Target, a bacterial MaoC family dehydratase: MADFAFSSYVQVGEHRYRERFGLDFEDFVVGQVFKHRPGLTISQQDNVEESMDTLNQAMIHFDAHYASKTEFQRPLVVSTLTLQRLIGMTWKTFAKRVRILGWADISMTRPVFGGDTLYAETEIKDAQDIPGNPTCGKLTVITKGINQDGTMICSMEYDMLVYRRGAVPFENAGY

Starting design, a 77-residue minibinder: GIEDFRAKLRAFFQELLEVFEKHKVKLSLDEVKKKVNEVYRELMERYKDDPEAQDAINEAYMFVMAQVDDYFNYDRR

In silico complex, binder last:
């Protein structure tokens, strides 16, 4: 047992500490569910900037006068913004992710509007060793986006490559 | 280079969505998703030994799938 425990730090020498950066591949067990916090409120300004930055010219996202005449009655948040923010919210859990390997599904299930607060939650669906790879494993997860009302607005199923314990190049990078 | 490849992928998937939108009275959302997923799987297999290409394909897929509901949800109103 450690002489003391900081949830945010790992001791790496006498009076020397580094931040804990996510979980190792070996820490994940099928059926675990992680509620990622904090949540994030998306502003309509964020939405306009995403539309312009990605050249998404669907007026429903950035023309409030037009949007007011639609069934939604206000600008709809660009789905790429929603996805990017949800993946970003998983960082503290998956900071040792090397890359996303591929997608089984992405579904936008409810509209998102400026002023909505999003939360992310991830379930571990599978964890497999990669033959011939001693440094990483393959993790399959479903990440759900959930709004302030508890409604699922997005679901993503994807595989990722995650460093195994001890494989992250912390010492080589001066951490 | 890889940046040119990324731009061409985005243009290809965006053009594919526009074709599906023009024909949405004949295609369901599920059928469009199925077609996009088939194209995605084909590209990932073609470039299975090229991690940079795979990253670009994954980025394009995320972009396209994020917009599929936008194109088809407006049809139901």
């Amino acid at each position: 047992m450690a002489d003391f425990a900081f949830s945010s730090y790992v001791q790496v020498g006498e009076h020397r500490y580094r931040e804990r950066f996510g979980l190792d591949f070996e820490d994940f067990v099928v059926g675990q569910v992680f509620k990622h916090r904090p949540g994030l409120t998306i502003s309509q300004q964020d939405n306009v900037e995403e539309s312009m930055d990605t050249l998404n010219q669907a007026m429903i996202h950035f023309d409030a006068h037009y949007a007011s005449k639609t069934e939604f009655q206000r600008p709809l948040v660009v789905s790429t913004l929603t996805l990017q923010r949800l993946i970003g919210m998983t960082w503290k859990t998956f900071a040792k992710r090397v890359r996303i390997l591929g997608w089984a599904d992405i579904s936008m299930t409810r509209p998102v509007f400026g002023g909505d607060t999003l939360y992310a939650e991830t379930e571990i669906k599978d964890a497999q060793d990669i033959p011939g790879n001693p440094t990483c494993g393959k993790l399959t997860v479903i990440t759900k986006g959930i709004n302030q009302d508890g409604t699922m607005i997005c679901s993503m199923e994807y595989d990722m490559l995650v460093y195994r314990r001890g494989a992250v190049p912390f010492e080589n990078a001066g951490y | 280079g890889i940046e040119d490849f990324r731009a061409k992928l985005r243009a290809f998937f965006q053009e594919l969505l526009e074709v599906f939108e023009k024909h949405k009275v004949k295609l369901s959302l599920d059928e469009v998703k199925k077609k996009v997923n088939e194209v995605y799987r084909e590209l990932m297999e073609r470039y299975k030994d090229d991690p940079e290409a795979q990253d670009a394909i994954n980025e394009a897929y995320m972009f396209v799938m994020a917009q599929v509901d936008d194109y088809f949800n407006y049809d139901r109103r």

The site on the target combines a strand segment from Arg99 to Met108, a helical surface bearing Ser79, Thr80 and Leu83, and a neighbouring patch that includes Ile60, His61, Phe72 and Leu76. The starting binder meets it mainly through helix 3, with support from Lys33 and Tyr40 in helix 2. All structures and binding outcomes described here are computed, not measured. Each variant is made from, and compared with, the best design so far, called the reference.

## Variant 1

Following Asn58 to Lys, Ala66 to Val and Arg77 to Lys, the binder is predicted to bind much less tightly, and the mutations are dropped. No reliable complex is obtained. In the reference, binder Asn58 hydrogen-bonds to the backbone of target Leu101 and rests on Trp103. Binder Ala66 sits against target Ser79 and Thr80, and the C-terminal Arg77 pairs with target Glu71. Lysine may be too long to keep the backbone bond, and branched valine may crowd the target helix, but the effects cannot be separated.

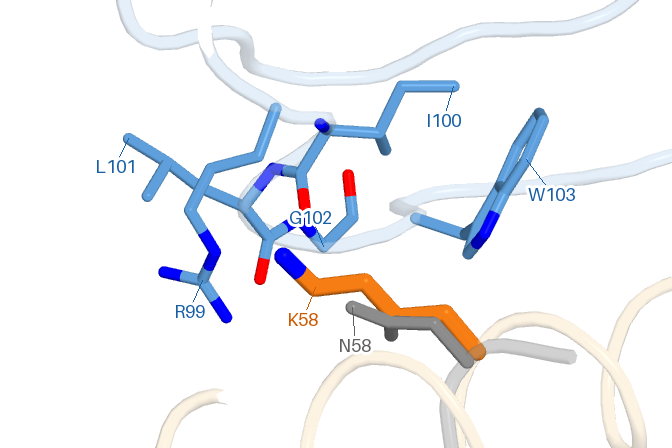
Asn58 to Lys, laid onto the earlier pose beside target Arg99 to Trp103, with the old side chain gray, the new one orange and target residues blue. In every panel, a dashed line is a polar contact in that particular model; the discussion ignores those that don't recur across predictions.

## Variant 2

Met44 to Tyr, in helix 2, is a predicted loss for binding and is not kept. The methionine only grazes target Leu101, and the variant cannot be placed with confidence. So slight a contact explains little, although a rigid ring may fit poorly where a flexible chain can adapt.

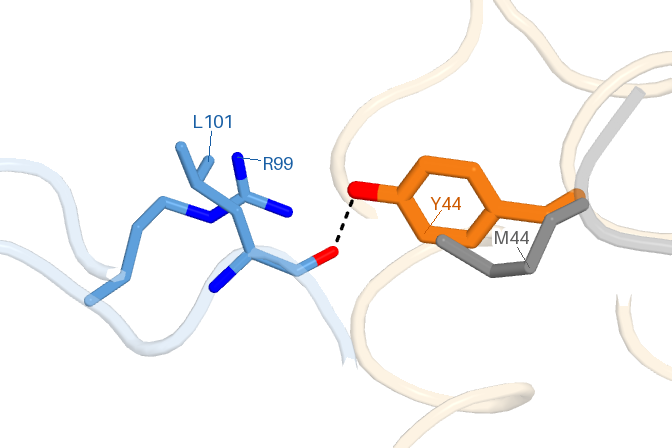
Met44 to Tyr, with target Arg99 and Leu101.

## Variant 3

Once Pro51 to Glu and Met62 to Phe are introduced in helix 3, the modelled binder holds the target more tightly, and it becomes the reference. Pro51 scarcely reaches target Arg99, whereas Glu51 lies against it and forms a backbone hydrogen bond. Phe62 keeps the methionine's contacts with target Leu83 and Trp103, giving up Ile106 but adding Gln84 and Ile87. Binder Lys33 also gains a salt bridge to target Asp105. The ring plausibly fills this largely nonpolar surface better, though either mutation could supply the gain.

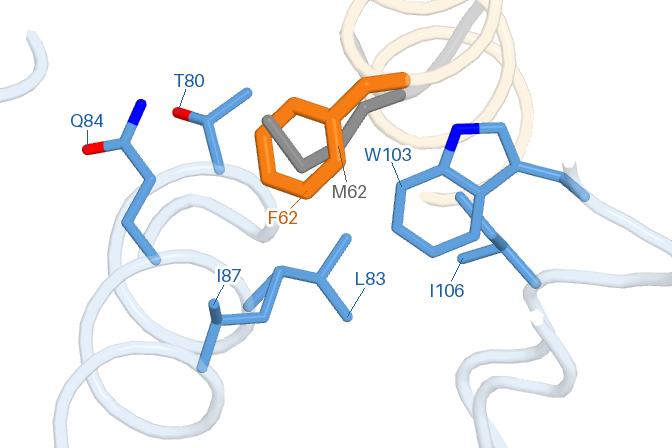
Met62 to Phe, with target Leu83, Gln84, Ile87, Trp103 and Ile106.

## Variant 4

For the variant with Phe62 to Tyr and Ala66 to His, predicted binding deteriorates sharply, and the reference stands. The model finds no dependable arrangement of the two chains. Tyrosine would bring a hydroxyl toward target Leu83, Ile87 and Trp103, where burying it could be costly. Histidine would put a ring where only a methyl group faces target Ser79 and Thr80. Either could be responsible.

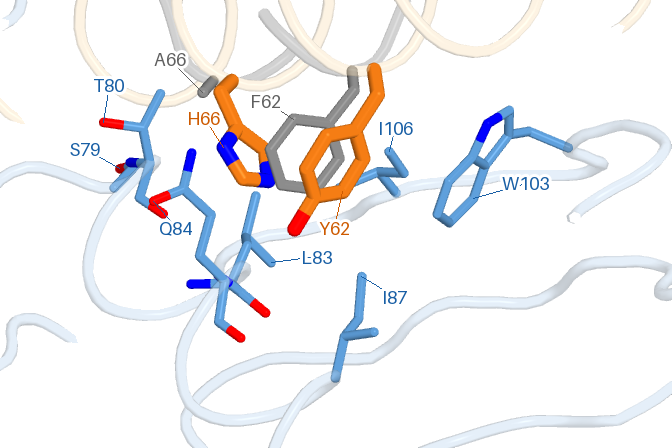
Phe62 to Tyr and Ala66 to His, laid onto the earlier pose near target Ser79, Thr80, Leu83 and Trp103.

## Variant 5

Given Met65 to Ile, Asp69 to Phe and Arg77 to His, the variant is expected to surpass the reference in binding, and all three are carried forward. In helix 3, Ile65 contacts target Ile106 as the methionine did. Phe69 gives up the aspartate's hydrogen bond to the backbone of target Met108 but spreads across Ile106, Ser107 and Met108. Arg77 has no persistent contact in this reference, and His77 just brushes target Tyr66 and Glu71.

Elsewhere, binder Arg41 bonds to the backbone of target Ala104, binder Phe62 reaches target Ile106, and binder Asp75 meets target Ala58. Broader nonpolar coverage of the strand is a reasonable explanation, but no mutation is isolated.

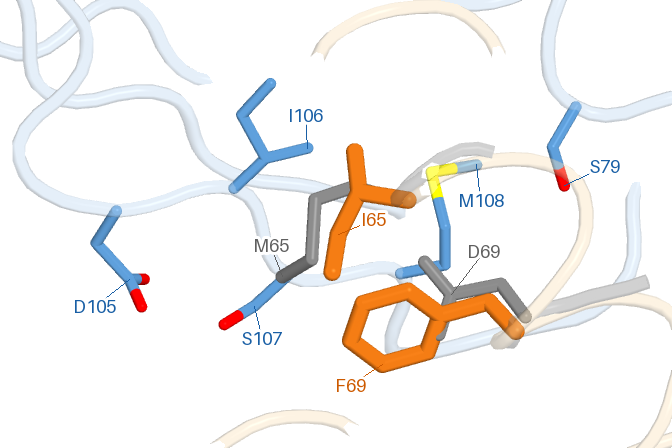
Asp69 to Phe and Met65 to Ile, with target Ser79 and Asp105 to Met108.

## Variant 6

Following Glu51 to Asn and Tyr74 to His, the binder is predicted to bind about as tightly as the reference, which is retained. Asn51 still lies against target Arg99 but lacks the backbone bond. Near the end of helix 3, His74 leaves the tyrosine's site on target Phe72, Leu76 and Pro111 for Ala58, Ile60 and His61, hydrogen-bonding to the last. Binder Asp75 loses its own contacts with target Ala58 and His61, so gains and losses may cancel.

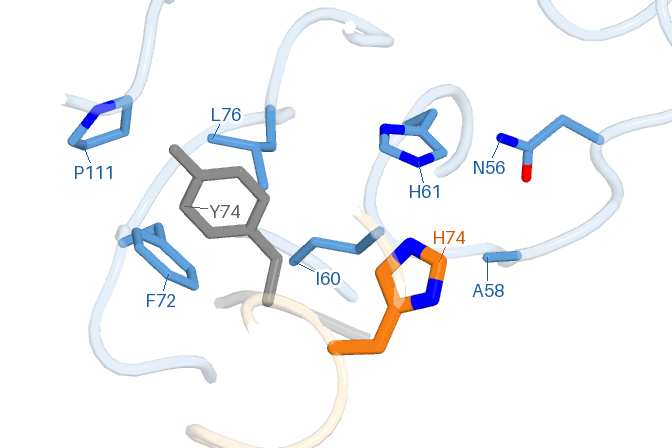
Tyr74 to His, with target Ala58, Ile60, His61, Phe72, Leu76 and Pro111.

## Variant 7

Asn58 to Leu, Phe63 to Asn and Ala66 to Phe together amount to a large predicted loss for binding and are discarded. The position of the binder becomes uncertain. Leucine has no side-chain amide to offer the backbone of target Leu101, and asparagine removes a ring that covers target Thr54 and Thr80. This is also the third larger residue at binder position 66 to accompany a severe loss. That pattern suggests little room against the target helix, although other mutations are present each time.

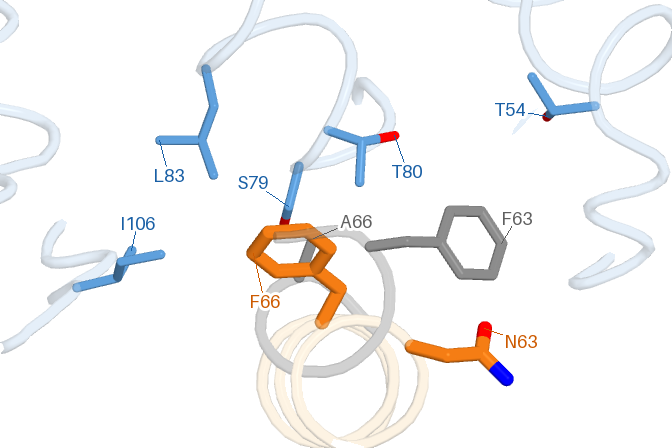
Ala66 to Phe and Phe63 to Asn, with target Thr54, Ser79, Thr80 and Leu83.

## Variant 8

Once Gln54 to Arg is introduced in helix 3, modelled binding is much as before, and the mutation is not kept. A glancing contact with target Arg99 becomes an equally light one with Leu101. Binder Glu51 exchanges its backbone bond to target Arg99 for a salt bridge, and binder Asn58 gains a bond to the backbone of target Ile100. The polar contacts seem to rearrange without net benefit.

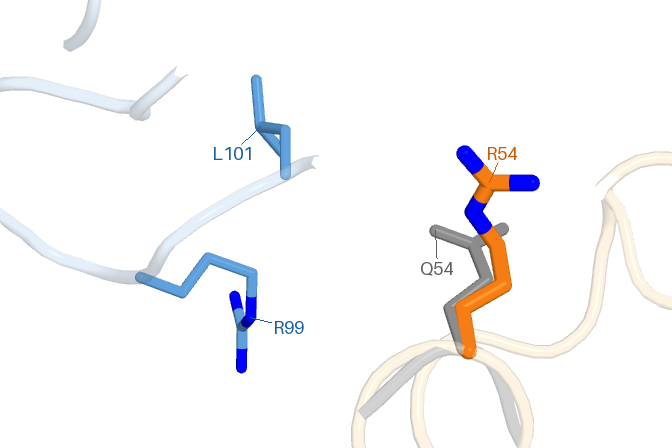
Gln54 to Arg, with target Arg99 and Leu101.

## Variant 9

For the Val25 to Asp variant, predicted binding improves, and it becomes the reference. Neither residue makes lasting contact with the target, so the contacts do not explain the gain. Aspartate may better suit this loop between the binder's first two helices.

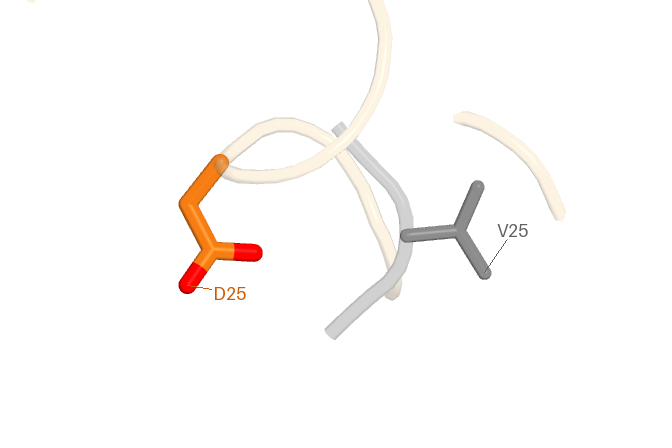
Val25 to Asp, with the old binder laid onto the new pose and no target residue close enough to draw.

## Variant 10

Given Phe5 to Tyr and Gln67 to Asn, the variant is expected to bind more tightly than the reference, and both are adopted. Position 5, in helix 1, stays clear of the target. In helix 3, Gln67 bonds to target Asn56 in the starting design but has no stable partner in this reference, and the shorter Asn67 touches Asn56 only lightly. So small a change leaves the gain largely unexplained.

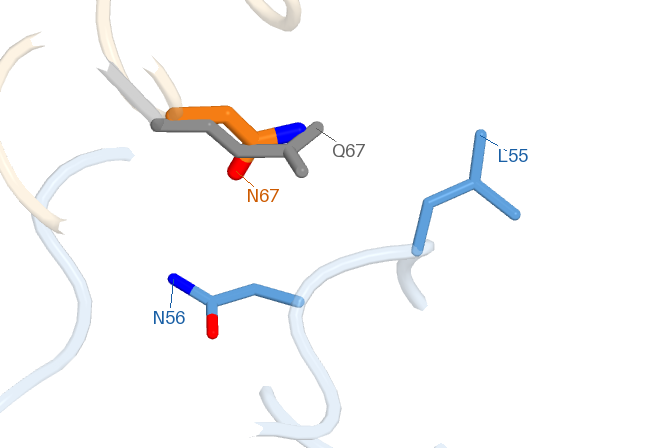
Gln67 to Asn, with target Leu55 and Asn56.

## Variant 11

Following Asp4 to Glu and Glu21 to Met, the binder is predicted to bind about as well as the reference, and neither is kept. Both positions lie in helix 1, outside the interface. A backbone hydrogen bond appears between binder His77 and target Tyr66, without evident benefit.

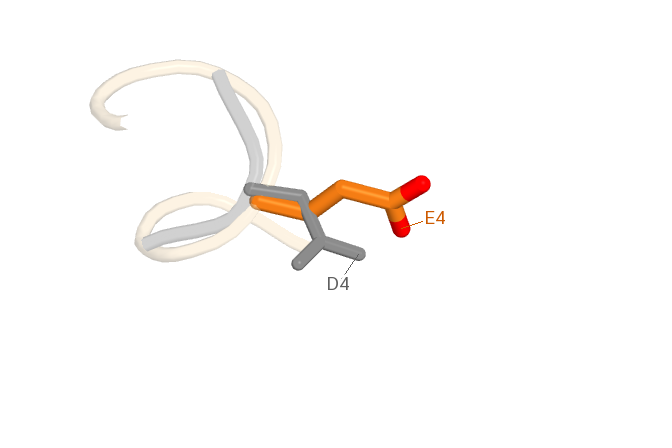
Asp4 to Glu, with no target residue near enough to draw.

## Variant 12

The combination of Phe69 to Asn, Asp70 to Ala and Tyr74 to His is a large predicted loss for binding and is set aside. Asn69 hydrogen-bonds to the backbone of target Ile106 and Met108 but no longer covers Ile106. Binder Asp70, which in the reference bonds to both the side chain and backbone of target Ser79, is reduced to a methyl group that hardly reaches it. His74 keeps the tyrosine's partners, while binder Tyr40 loses its packing against target Trp103.

Because His74 is tolerated in variant 6, suspicion falls on positions 69 and 70. The new backbone bonds apparently do not make up for the lost ring and serine contacts.

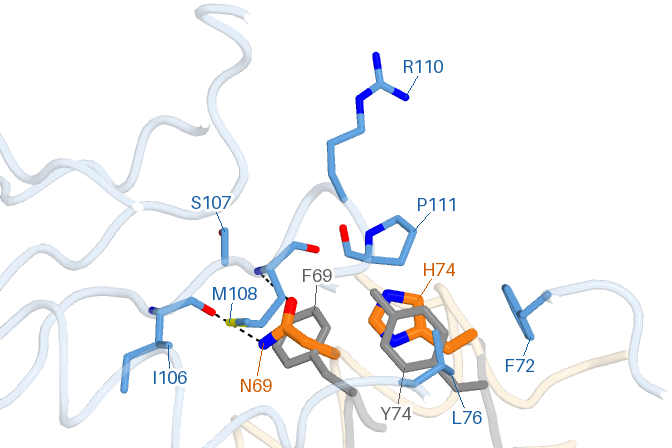
Tyr74 to His and Phe69 to Asn, with target Phe72, Leu76, Ile106, Met108 and Pro111.

## Variant 13

Once Glu3 to Ala and Glu18 to Gly are introduced, modelled binding stays about the same, and the reference is unchanged. Both remove a negative charge from helix 1, which engages the target at neither position.

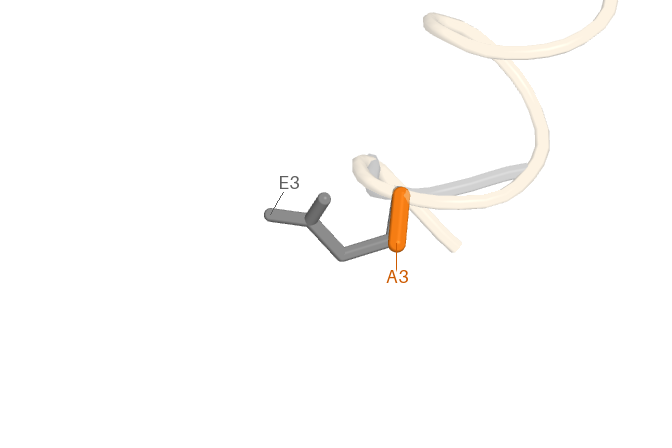
Glu3 to Ala, with no target residue in drawing range.

## Variant 14

For the variant with Phe12 to Ala and Glu21 to Met, predicted binding persists essentially unchanged, and neither is adopted. Both helix 1 positions remain off the interface, and the backbone bond from binder His77 to target Tyr66 appears again. Removing a large nonpolar side chain could affect the binder's own stability, which this result does not address.

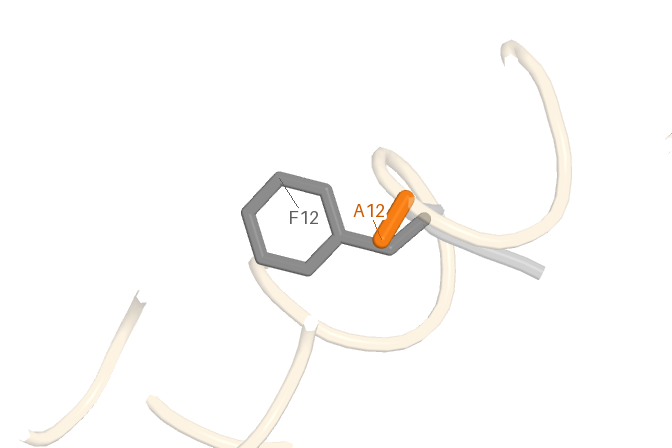
Phe12 to Ala, with no target residue close enough to show.

## Variant 15

Given His23 to Tyr, the variant is expected to roughly equal the reference in binding and does not replace it. Neither ring, late in helix 1, holds a contact with the target. The bond between binder His77 and target Tyr66 recurs, again with no clear advantage.

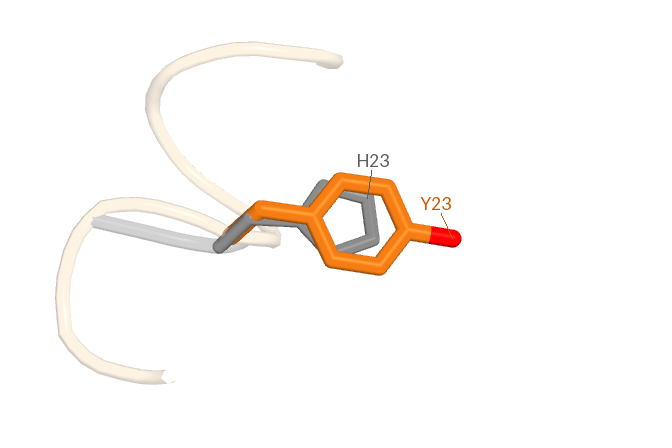
His23 to Tyr, with no target residue near enough to show.

## Variant 16

Following Ile2 to Tyr and Glu38 to Lys, the binder is predicted to bind with similar strength, and the reference stays. Neither position engages the target, which may be why even a charge reversal in helix 2 is tolerated.

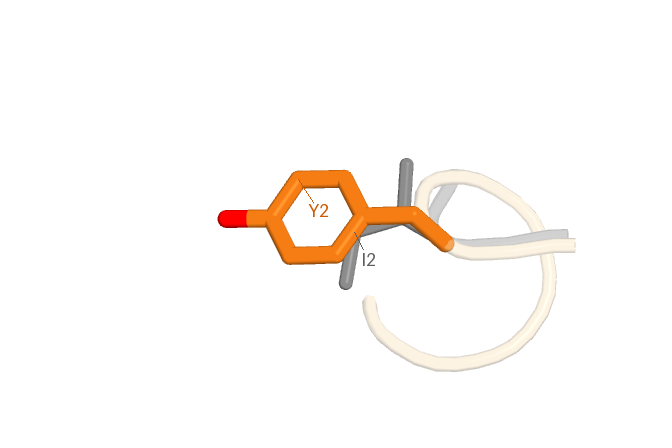
Ile2 to Tyr, with no target residue close enough to draw.

## Variant 17

Glu18 to Gly alone is predicted to be neutral for binding and is not retained. Glycine generally weakens helices, but this position has no target contact to lose, and the result agrees with variant 13.

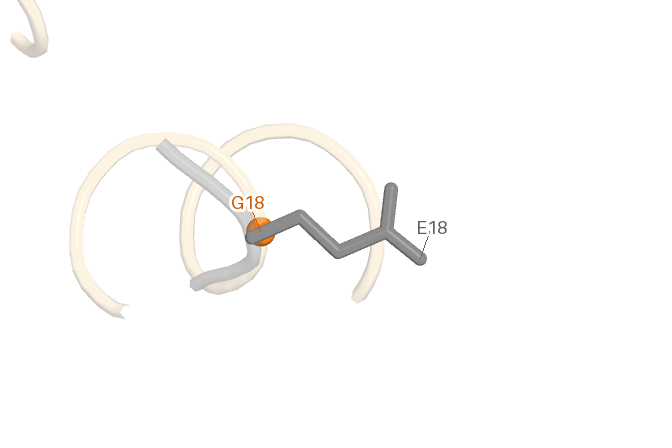
Glu18 to Gly, with no target residue in drawing range.

## Variant 18

Once Glu3 to Ala is introduced alone, modelled binding is again much as before, and it is not adopted. Neither side chain engages the target. Together with variant 17, this argues against two opposing effects cancelling in variant 13.

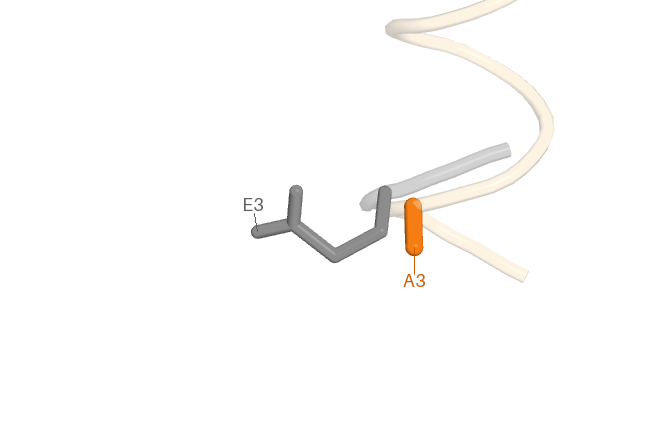
Glu3 to Ala, with no target residue near enough to draw.

## Best design and preferences of the target

The best design overall is variant 10: GIEDYRAKLRAFFQELLEVFEKHKDKLSLDEVKKKVNEVYRELMERYKDDEEAQDAINEAYFFVIANVFDYFNYDRH

It carries Phe5 to Tyr, Val25 to Asp, Pro51 to Glu, Met62 to Phe, Met65 to Ile, Gln67 to Asn, Asp69 to Phe and Arg77 to His. It is predicted to bind far better than the starting design, and its interface is modelled with confidence.

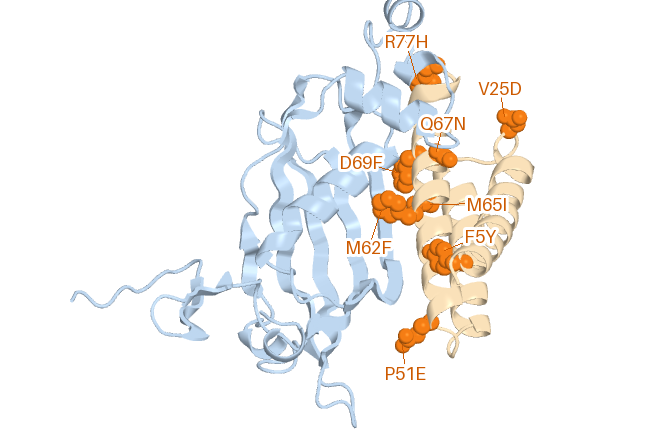
The whole final complex, with the target pale blue, the binder pale orange and side chains that differ from the start as orange spheres.

The predictions favor a nonpolar and aromatic face on helix 3. Binder Tyr61, Phe62, Ile65 and Phe69 cover target Leu83, Trp103, Ile106 and Met108. Binder Phe63 rests on target Thr80, and Tyr74 on Phe72, Leu76 and Pro111, although histidine can be tolerated at position 74.

Around this face, the favored design places polar groups with specific partners. Binder Asn58 and Tyr40 bond to the target backbone at Leu101 and Trp103. Binder Glu51 and Asp55 meet target Arg99, and Lys33 pairs with target Asp105. Binder Asp70 holds target Ser79, and Asp75 bonds to target His61. Away from the interface, the models prefer Asp25 and are indifferent to most helix 1 mutations tested.

The predictions disfavor tyrosine at binder position 44. With less certainty, since these mutations occur only in combination, they also argue against enlarging Ala66, replacing Asn58, adding a hydroxyl to Phe62, exchanging Phe63 or Phe69 for a small polar residue, and removing the carboxylate of Asp70.